Mutating a minibinder against a streptococcal acetyltransferase

A proline in a long loop is the landmark of this site on a GNAT family acetyltransferase from Streptococcus uberis. The starting design, a minibinder of 91 residues, gathers aromatic and polar side chains around its ring and also reaches a second loop and the neighboring strands.

Target sequence: MDIQRIREEDNADISVIIKASLEAVGLNIPGTAYTDPQLNDLFHYYQNQDRAAYFIALDNDKVIGGVGFGPVTDSICELQKCYVKASERNQGVGQELLKHVINEAKRNGFKYMYLESSHLLQEAIPFYEKNGFRSLNKPLPNQQNHHAMDIWMLKEISKSC

Starting binder sequence: NYLNLVIPPYEDEKGTINVLVEVKIDKDGNIKLTVFGLDDEEEAKEAMLKAVKALEKLLGKKVDKKSIEKKPEKKSKNGSVYFVYKAKLKN

Predicted structure:
């Protein structure tokens, strides 16, 4: 399994994975990533942003998942669109993607990583808690308008290895 | 900026973070404190002042109390309210 920056050729495959993941839990609705206009072209969306990137997990040249980050403030980034293809879940792909994106965010000077999720993504909270994320009771003022998400978490990444 | 850090001014016994204060200090000792997680200006001021005490302990330096702006900028982004205070390190 290789993790690398998104290529333009990866756009369609990662879009399918994200949409399928949201459809599977009934989050194919407004106010989630499902209706984000950038889903049509994540490559250019991230290419055109400072202090932001999206990474693809490949298994035998097949896209099996992805994760990105982008700024919320100078010190706080947001973990974005972290999804693994359903057939590849529980194989450590999510853990490796998270480790990679945290390291890249640290290299960009971020001290904290914020995320938004949903109680409908039942494995998300235990996964992030295991990785040192703590709950927030209110969302941070980010650039995303994901008003249907109801879980907010934060990790101090400057202290973790 | 010379120093950027985030201070949770309150401890939450259940592991939930309710309030955050982002602190930015430049090389001239100018401080920007941004309070997240509160809608009320009086509560934001209390959180900011508690973060100042924690900052002073962390740095071993004092904030000039007279330099602390009494009226914050109240801002909103995507329905989230936050407050911005300016201050200076003491000489």
């Amino acid at each position: 399994m290789d993790i690398q920056r998104i290529r333009e050729e990866d756009n369609a495959d990662i879009s399918v994975i994200i949409k399928a993941s949201l459809e599977a839990v009934g989050l194919n609705i407004p106010g989630t990533a499902y209706t984000d206009p950038q889903l049509n072209d994540l490559f250019h969306y991230y290419q055109n942003q400072d202090r932001a990137a999206y990474f693809i997990a490949l298994d035998n040249d097949k896209v099996i998942g992805g994760v990105g980050f982008g700024p919320v403030t100078d010190s706080i980034c947001e973990l974005q669109k972290c999804y693994v293809k359903a057939s590849e879940r529980n194989q450590g792909v999510g853990q490796e993607l998270l480790k990679h994106v945290i390291n890249e965010a640290k290299r960009n000077g971020f001290k904290y990583m914020y995320l938004e999720s949903s109680h409908l993504l039942q494995e998300a909270i235990p996964f992030y808690e295991k990785n040192g994320f703590r709950s927030l009771n209110k969302p941070l003022p980010n650039q995303q308008n994901h008003h249907a998400m109801d879980i907010w978490m934060l990790k101090e990444i400057s202290k973790s290895c | 900026n010379y120093l950027n850090l985030v201070i949770p001014p309150y401890e939450d016994e259940k592991g939930t973070i309710n309030v955050l204060v982002e602190v930015k200090i430049d090389k001239d000792g100018n401080i920007k404190l941004t309070v997240f997680g509160l809608d009320d200006e009086e509560e934001a001021k209390e959180a900011m002042l508690k973060a100042v005490k924690a900052l002073e302990k962390l740095l071993g330096k004092k904030v000039d109390k007279k330099s602390i702006e009494k009226k914050p900028e109240k801002k909103s982004k995507n329905g989230s309210v936050y407050f911005v205070y300016k201050a200076k390190l003491k000489n």

None of these binders was made or assayed, so all structures and effects on binding are predictions. Each variant is built from the incumbent, the best design up to that point, and compared with it. Mutations always refer to the binder.

What happens when K77L replaces a lysine in the binder's fourth strand?

The modelled interface improves, and this variant becomes the incumbent. Leucine rests against target P141, N142 and Q143, just as lysine did. Binder N78 gains a hydrogen bond to the backbone of target Q143, while binder V6 loses its backbone hydrogen bond to target Y112. A compact, uncharged side chain may suit the surface around the proline better than a long, flexible, charged one.

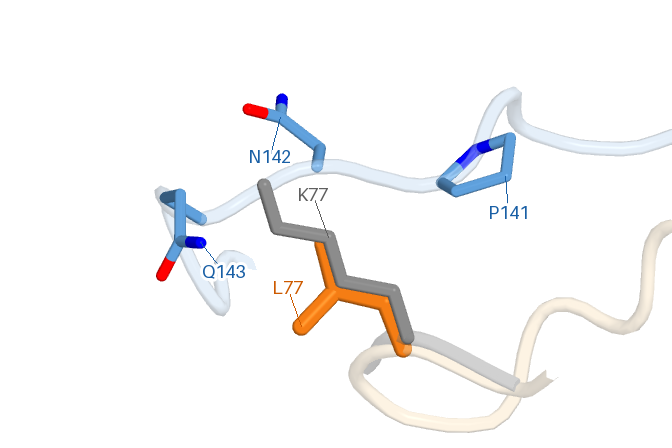
K77L beside target P141, N142 and Q143, with the old side chain in gray, the new one in orange and target residues in blue. Throughout, dashed lines are the polar contacts of just the one model drawn; the text goes by what most predictions agree on, which may be fewer bonds.

How does the design respond to E22K, a charge reversal in the second strand?

The calculation strongly disfavors it. The glutamate lay against target T73 and formed hydrogen bonds with that residue and the backbone of target S75. With lysine, the binder cannot be placed reliably, so there are no new contacts to describe. Lysine's side chain cannot accept hydrogen bonds as a carboxylate does, which is a plausible cause. E22 stays.

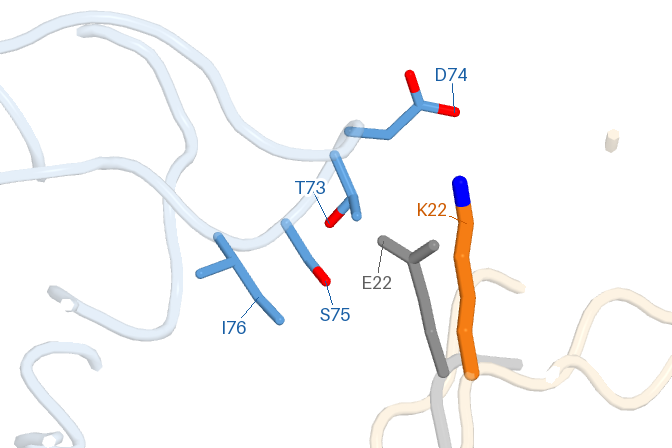
E22K with target T73, D74, S75 and I76.

What comes of pairing N4D in the first strand with D12S in a loop?

The pair is predicted to diminish binding, and neither is kept. Binder N4 only grazed target D74, S75 and K111, and aspartate grazes K111 alone. Position 12 has no consistent contact with the target in either form. Elsewhere, binder F36 parts from target T73, and binder L77 from target Q143. Repulsion between the new aspartate and target D74 is conceivable, but the effects of the two mutations cannot be separated.

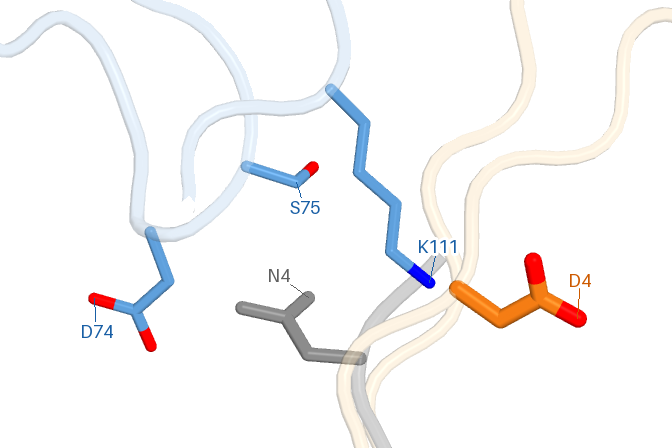
N4D near target D74, S75 and K111.

What does N78D do in the loop after the fourth strand?

The modelled interaction gets much weaker, so the incumbent stands. Asparagine made hydrogen bonds to the backbone of target N142 and Q143 and leaned on target N145, whereas aspartate merely brushes N142 and N145. Binder V6 regains its bond to target Y112, but the salt bridge from binder D39 to target K138 disappears, as do the links from binder L77 to target Q143 and from binder S80 to target P139. Aspartate has a similar shape but lacks the amide's hydrogen bond donor, and its charge probably sits poorly near backbone carbonyls.

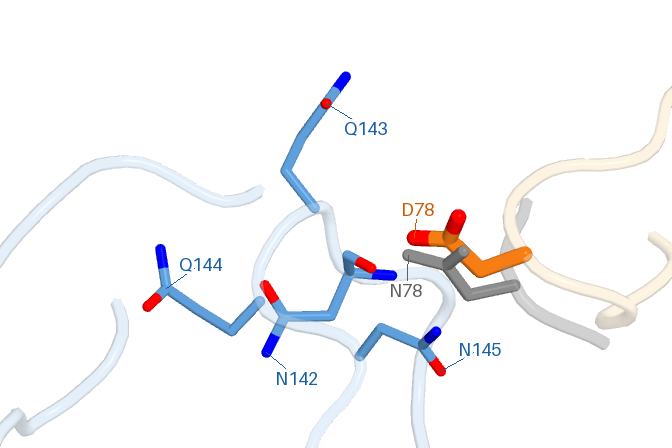
N78D alongside target N142, Q143, Q144 and N145.

How does L20M, an exchange of hydrophobic residues in the second strand, fare?

The modelled interface deteriorates, and leucine is retained. Leucine touched target L154, and methionine extends to target L136 and L140 as well. However, binder E22 loses its hydrogen bond to the backbone of target S75, and binder F36 loses touch with target T73. The longer side chain may gain its reach by unsettling its neighbors.

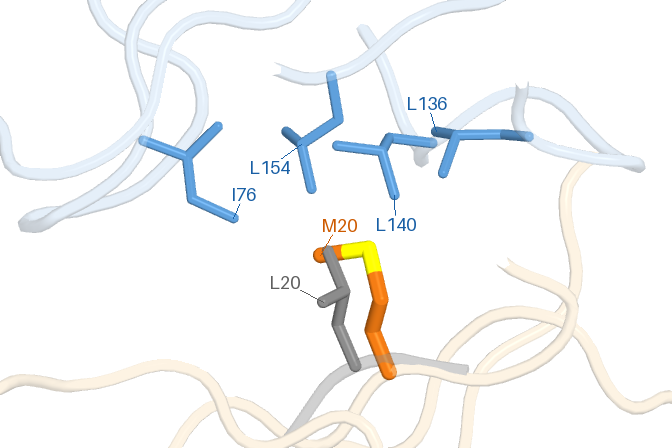
L20M among target I76, L136, L140 and L154.

What follows when N4S is combined with S80V in the fifth strand?

Together they are predicted to boost binding, and both enter the incumbent. Where N4 made only glancing contact, serine forms a hydrogen bond with target S75, and its backbone forms another with target K111. Valine at position 80 gives up a hydrogen bond to the backbone of target P139 and instead nestles against that proline, still touching P141. Binder V6 also recovers its backbone bond to target Y112. Both mutations make chemical sense, but neither can be credited alone.

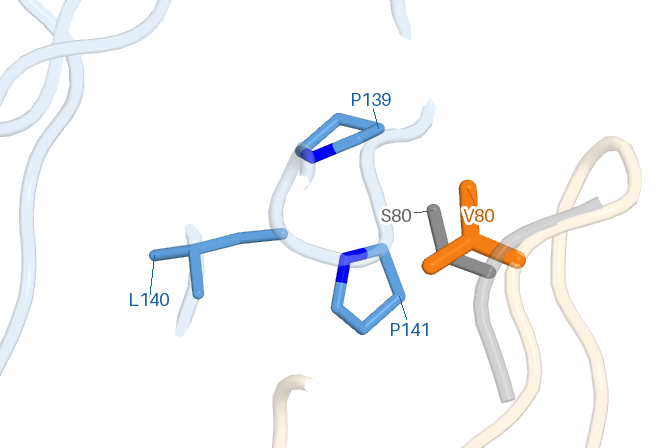
S80V next to target P139, L140 and P141.

What is the effect of E22M together with F36L in the third strand?

This variant is heavily disfavored by the calculation and is dropped. Methionine lies against target T73 and I76 but makes none of the glutamate's hydrogen bonds. Leucine keeps the phenylalanine's partners, target L140 and P141. Backbone hydrogen bonds vanish between binder S4, V6 and I17 and target K111, Y112 and N137, respectively. Given the result for E22K, losing the glutamate is a likely contributor, although removing the aromatic ring may matter too.

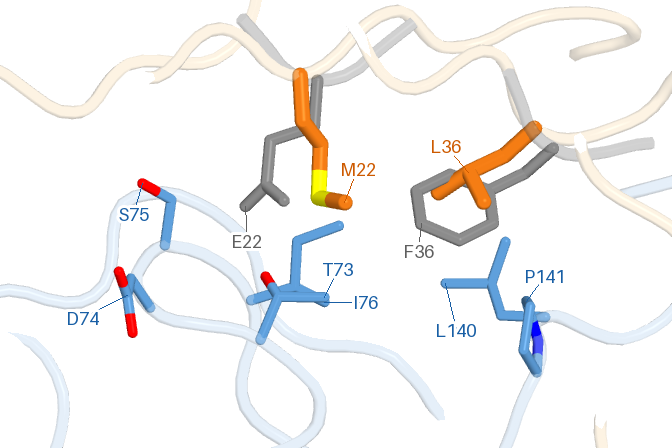
E22M and F36L with target T73, D74, S75, I76, L140 and P141.

Where does Y82N, in the fifth strand, leave the design?

The modelled interaction gets weaker, so tyrosine remains. Either residue touches target P141, but with asparagine here, binder N78 loses its hydrogen bond to the backbone of target Q143. Aromatic rings often stack well on proline, and a small amide probably covers it less effectively.

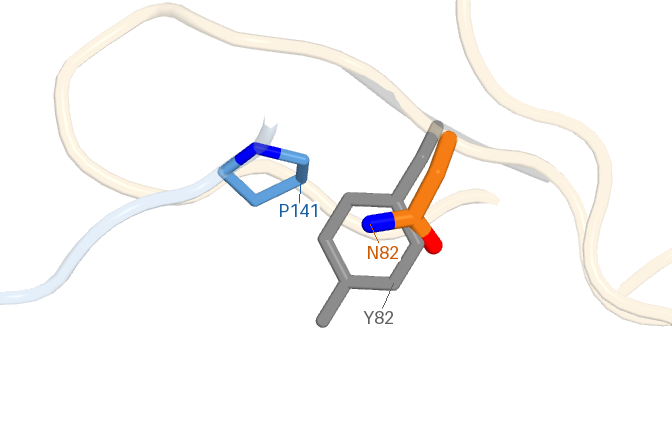
Y82N beside target P141.

What happens when L77F puts an aromatic ring in the fourth strand?

Predicted binding diminishes, and the incumbent keeps L77. Phenylalanine meets the same target residues, P141, N142 and Q143, yet the hydrogen bonds from binder N78 to target Q143 and from binder S4 to target K111 are lost. Since leucine outperforms both lysine and phenylalanine, this position seems to suit a nonpolar side chain of moderate size.

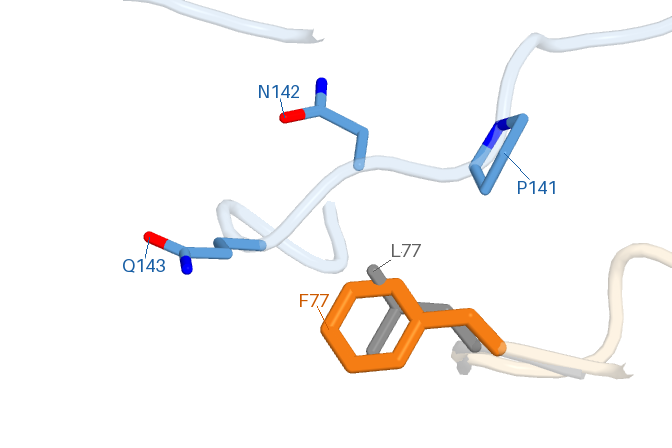
L77F against target P141, N142 and Q143.

How does the binder's loop take to N78L?

The calculation disfavors the mutation, and asparagine is kept. Leucine rests on target Q143 and N145, but its side chain cannot reproduce the hydrogen bonds to the backbone of target N142 and Q143. The setback is smaller than that of N78D against an earlier incumbent. Both results fit the idea that a donor is useful here and that negative charge carries an added cost.

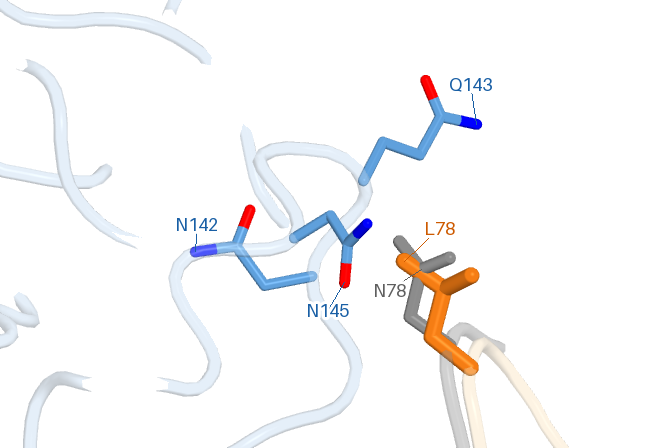
N78L with target N142, Q143 and N145.

What results from G37L, which adds a side chain just after the third strand?

The modelled interaction gets stronger, making this variant the incumbent. Glycine hardly reached target K138, whereas leucine settles against target L136, K138 and L140. Binder T16 comes into contact with target N137, while binder N18 loses its hydrogen bond to that residue. The leucine probably fills vacant space over a hydrophobic patch formed by the target's leucines and the hydrocarbon stem of its lysine.

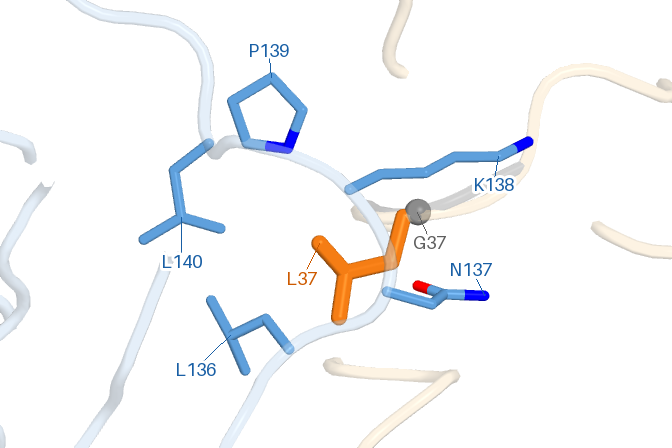
G37L along target L136, N137, K138, P139 and L140.

What does Y10D, in the loop after the first strand, do to predicted binding?

It is predicted to boost binding and is carried forward. Neither tyrosine nor aspartate holds a lasting contact with the target, although binder N18 once again touches target N137 and forms a hydrogen bond with it. The effect may be indirect, as contacts at position 10 do not explain it.

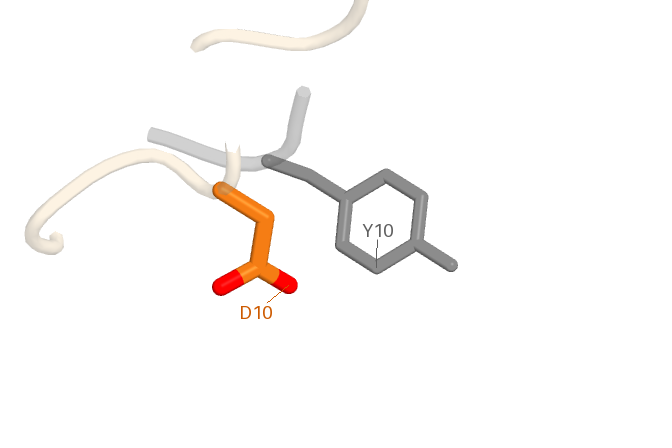
Y10D, with no target residue near enough to be drawn.

How do S4Q and L37T perform together?

The modelled interface deteriorates, and both are discarded. Glutamine trades serine's hydrogen bonds with target S75 for contact and a hydrogen bond with target D74, plus a backbone bond to target K111. Threonine still touches target K138 but no longer reaches L136 or L140. Binder V80 picks up target L140, and binder N18 loses its bond to target N137. Uncovering the hydrophobic patch is a reasonable explanation, though S4Q may share responsibility.

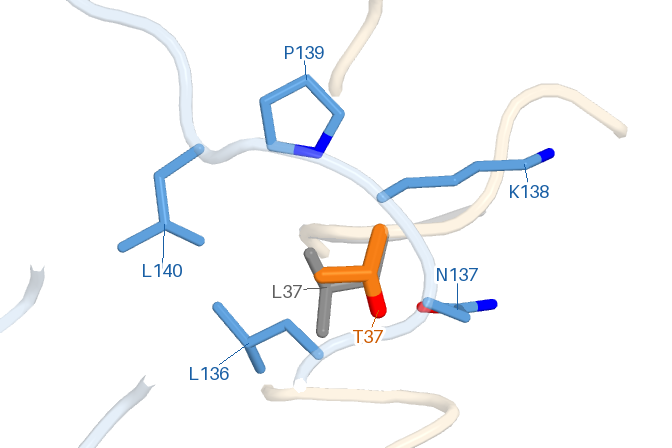
L37T facing target L136, N137, K138, P139 and L140.

What does the calculation make of K24R in the second strand?

Predicted binding is essentially unchanged, and the incumbent retains lysine. Arginine preserves the salt bridge with target D74 but not lysine's close packing against it, while binder F36 gains contact with target T73. Either positive side chain appears able to serve here.

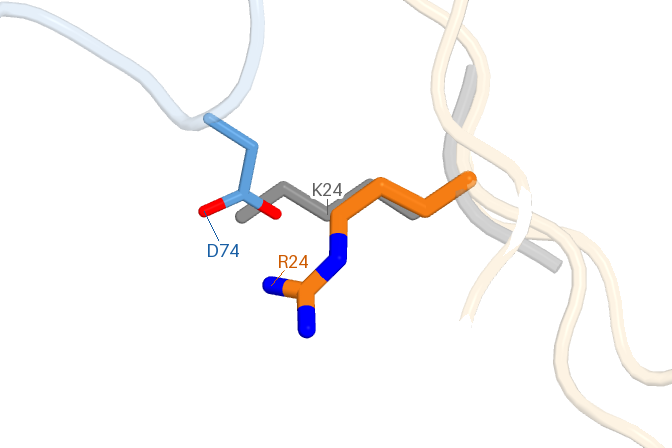
K24R opposite target D74.

What happens when L37M places methionine in the loop after the third strand?

The modelled interaction weakens, so L37 stays. Methionine reaches the same target residues, L136, K138 and L140, and binder S4 gains a backbone bond to target K111. Against that, binder P9 leaves target Y112, binder E22 loses its bond to the backbone of target S75, and binder D39 loses its salt bridge with target K138. Leucine may offer the best mix of reach and shape, being longer than threonine and less flexible than methionine.

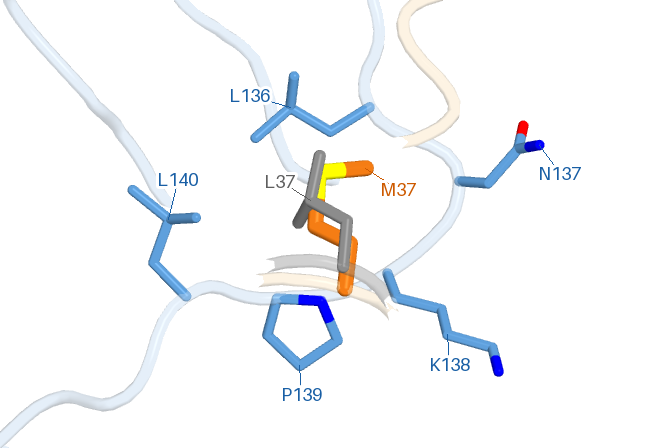
L37M beside target L136, N137, K138, P139 and L140.

How does N1Q, at the binder's amino terminus, affect the design?

The modelled interaction stays about the same, and the mutation is not adopted. Asparagine only skimmed target D74, and glutamine has no persistent partner, suggesting that this position contributes little.

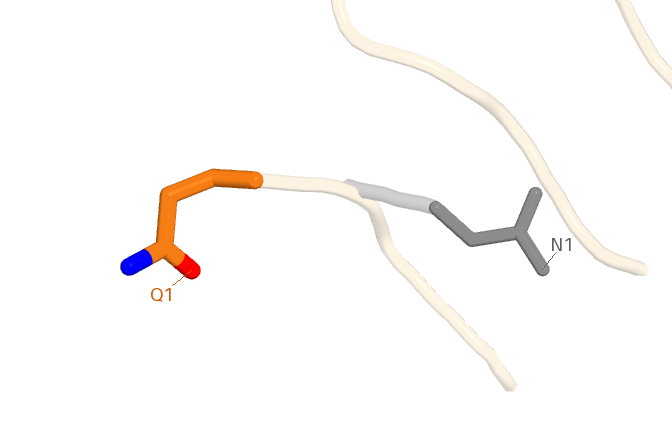
N1Q, with the old binder superimposed on the new pose and no target residue close enough to draw.

What is the result of D10Y with V80S, which restores two starting residues?

The combination is disfavored by the calculation, and the incumbent holds. Position 10 again makes no lasting contact, while serine at position 80 keeps target P141 but lets go of P139. Binder N18 loses both its packing and its hydrogen bond with target N137, mirroring what it gained with Y10D. Undoing Y10D could account for the decline, so the separate worth of V80 remains uncertain.

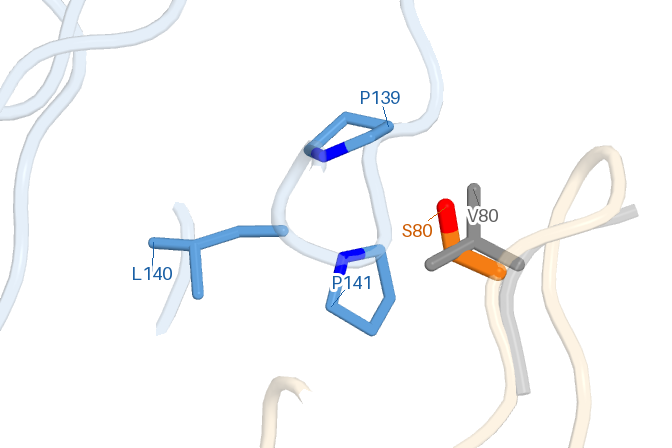
V80S near target P139, L140 and P141.

The best design overall is the incumbent established by Y10D, which carries N4S, Y10D, G37L, K77L and S80V. The calculation favors it by a wide margin over the starting binder, and its interface is predicted with confidence.

Final binder sequence: NYLSLVIPPDEDEKGTINVLVEVKIDKDGNIKLTVFLLDDEEEAKEAMLKAVKALEKLLGKKVDKKSIEKKPEKKSLNGVVYFVYKAKLKN

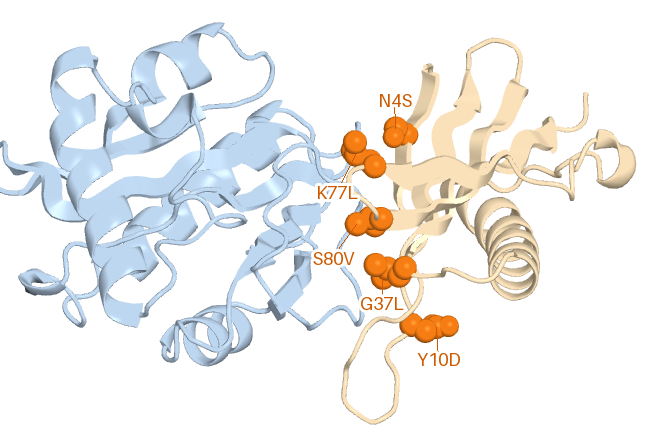
The whole final complex, with the target in pale blue, the binder in pale orange and the side chains that differ from the start as orange spheres.

Against this target, the predictions favor nonpolar cover along the loop from L136 to P141. Leucine is the preferred residue among those tried at binder positions 20, 37 and 77, and tyrosine is preferred to asparagine at position 82, against target P141. Binder F36 and V80 add to that cover, though neither was varied alone. Binder V6 on target I76 and Y112, and the backbone pairing of binder I17 with target S135 and N137, extend the modelled interface, but these positions were never mutated.

The predictions also favor specific polar partners around that surface: glutamate at binder position 22 for target T73 and S75, and asparagine at position 78 for the target backbone near N142. Lysine and arginine serve about equally at position 24, opposite target D74. Serine at position 4 is supported only as part of a pair, and aspartate at position 10 is favored without a steady contact. The changes to avoid, by these calculations, are replacing binder E22, putting an acid or a leucine at position 78, and exchanging the interface leucines for methionine at positions 20 and 37 or phenylalanine at position 77, even when the replacement touches as much of the target or more.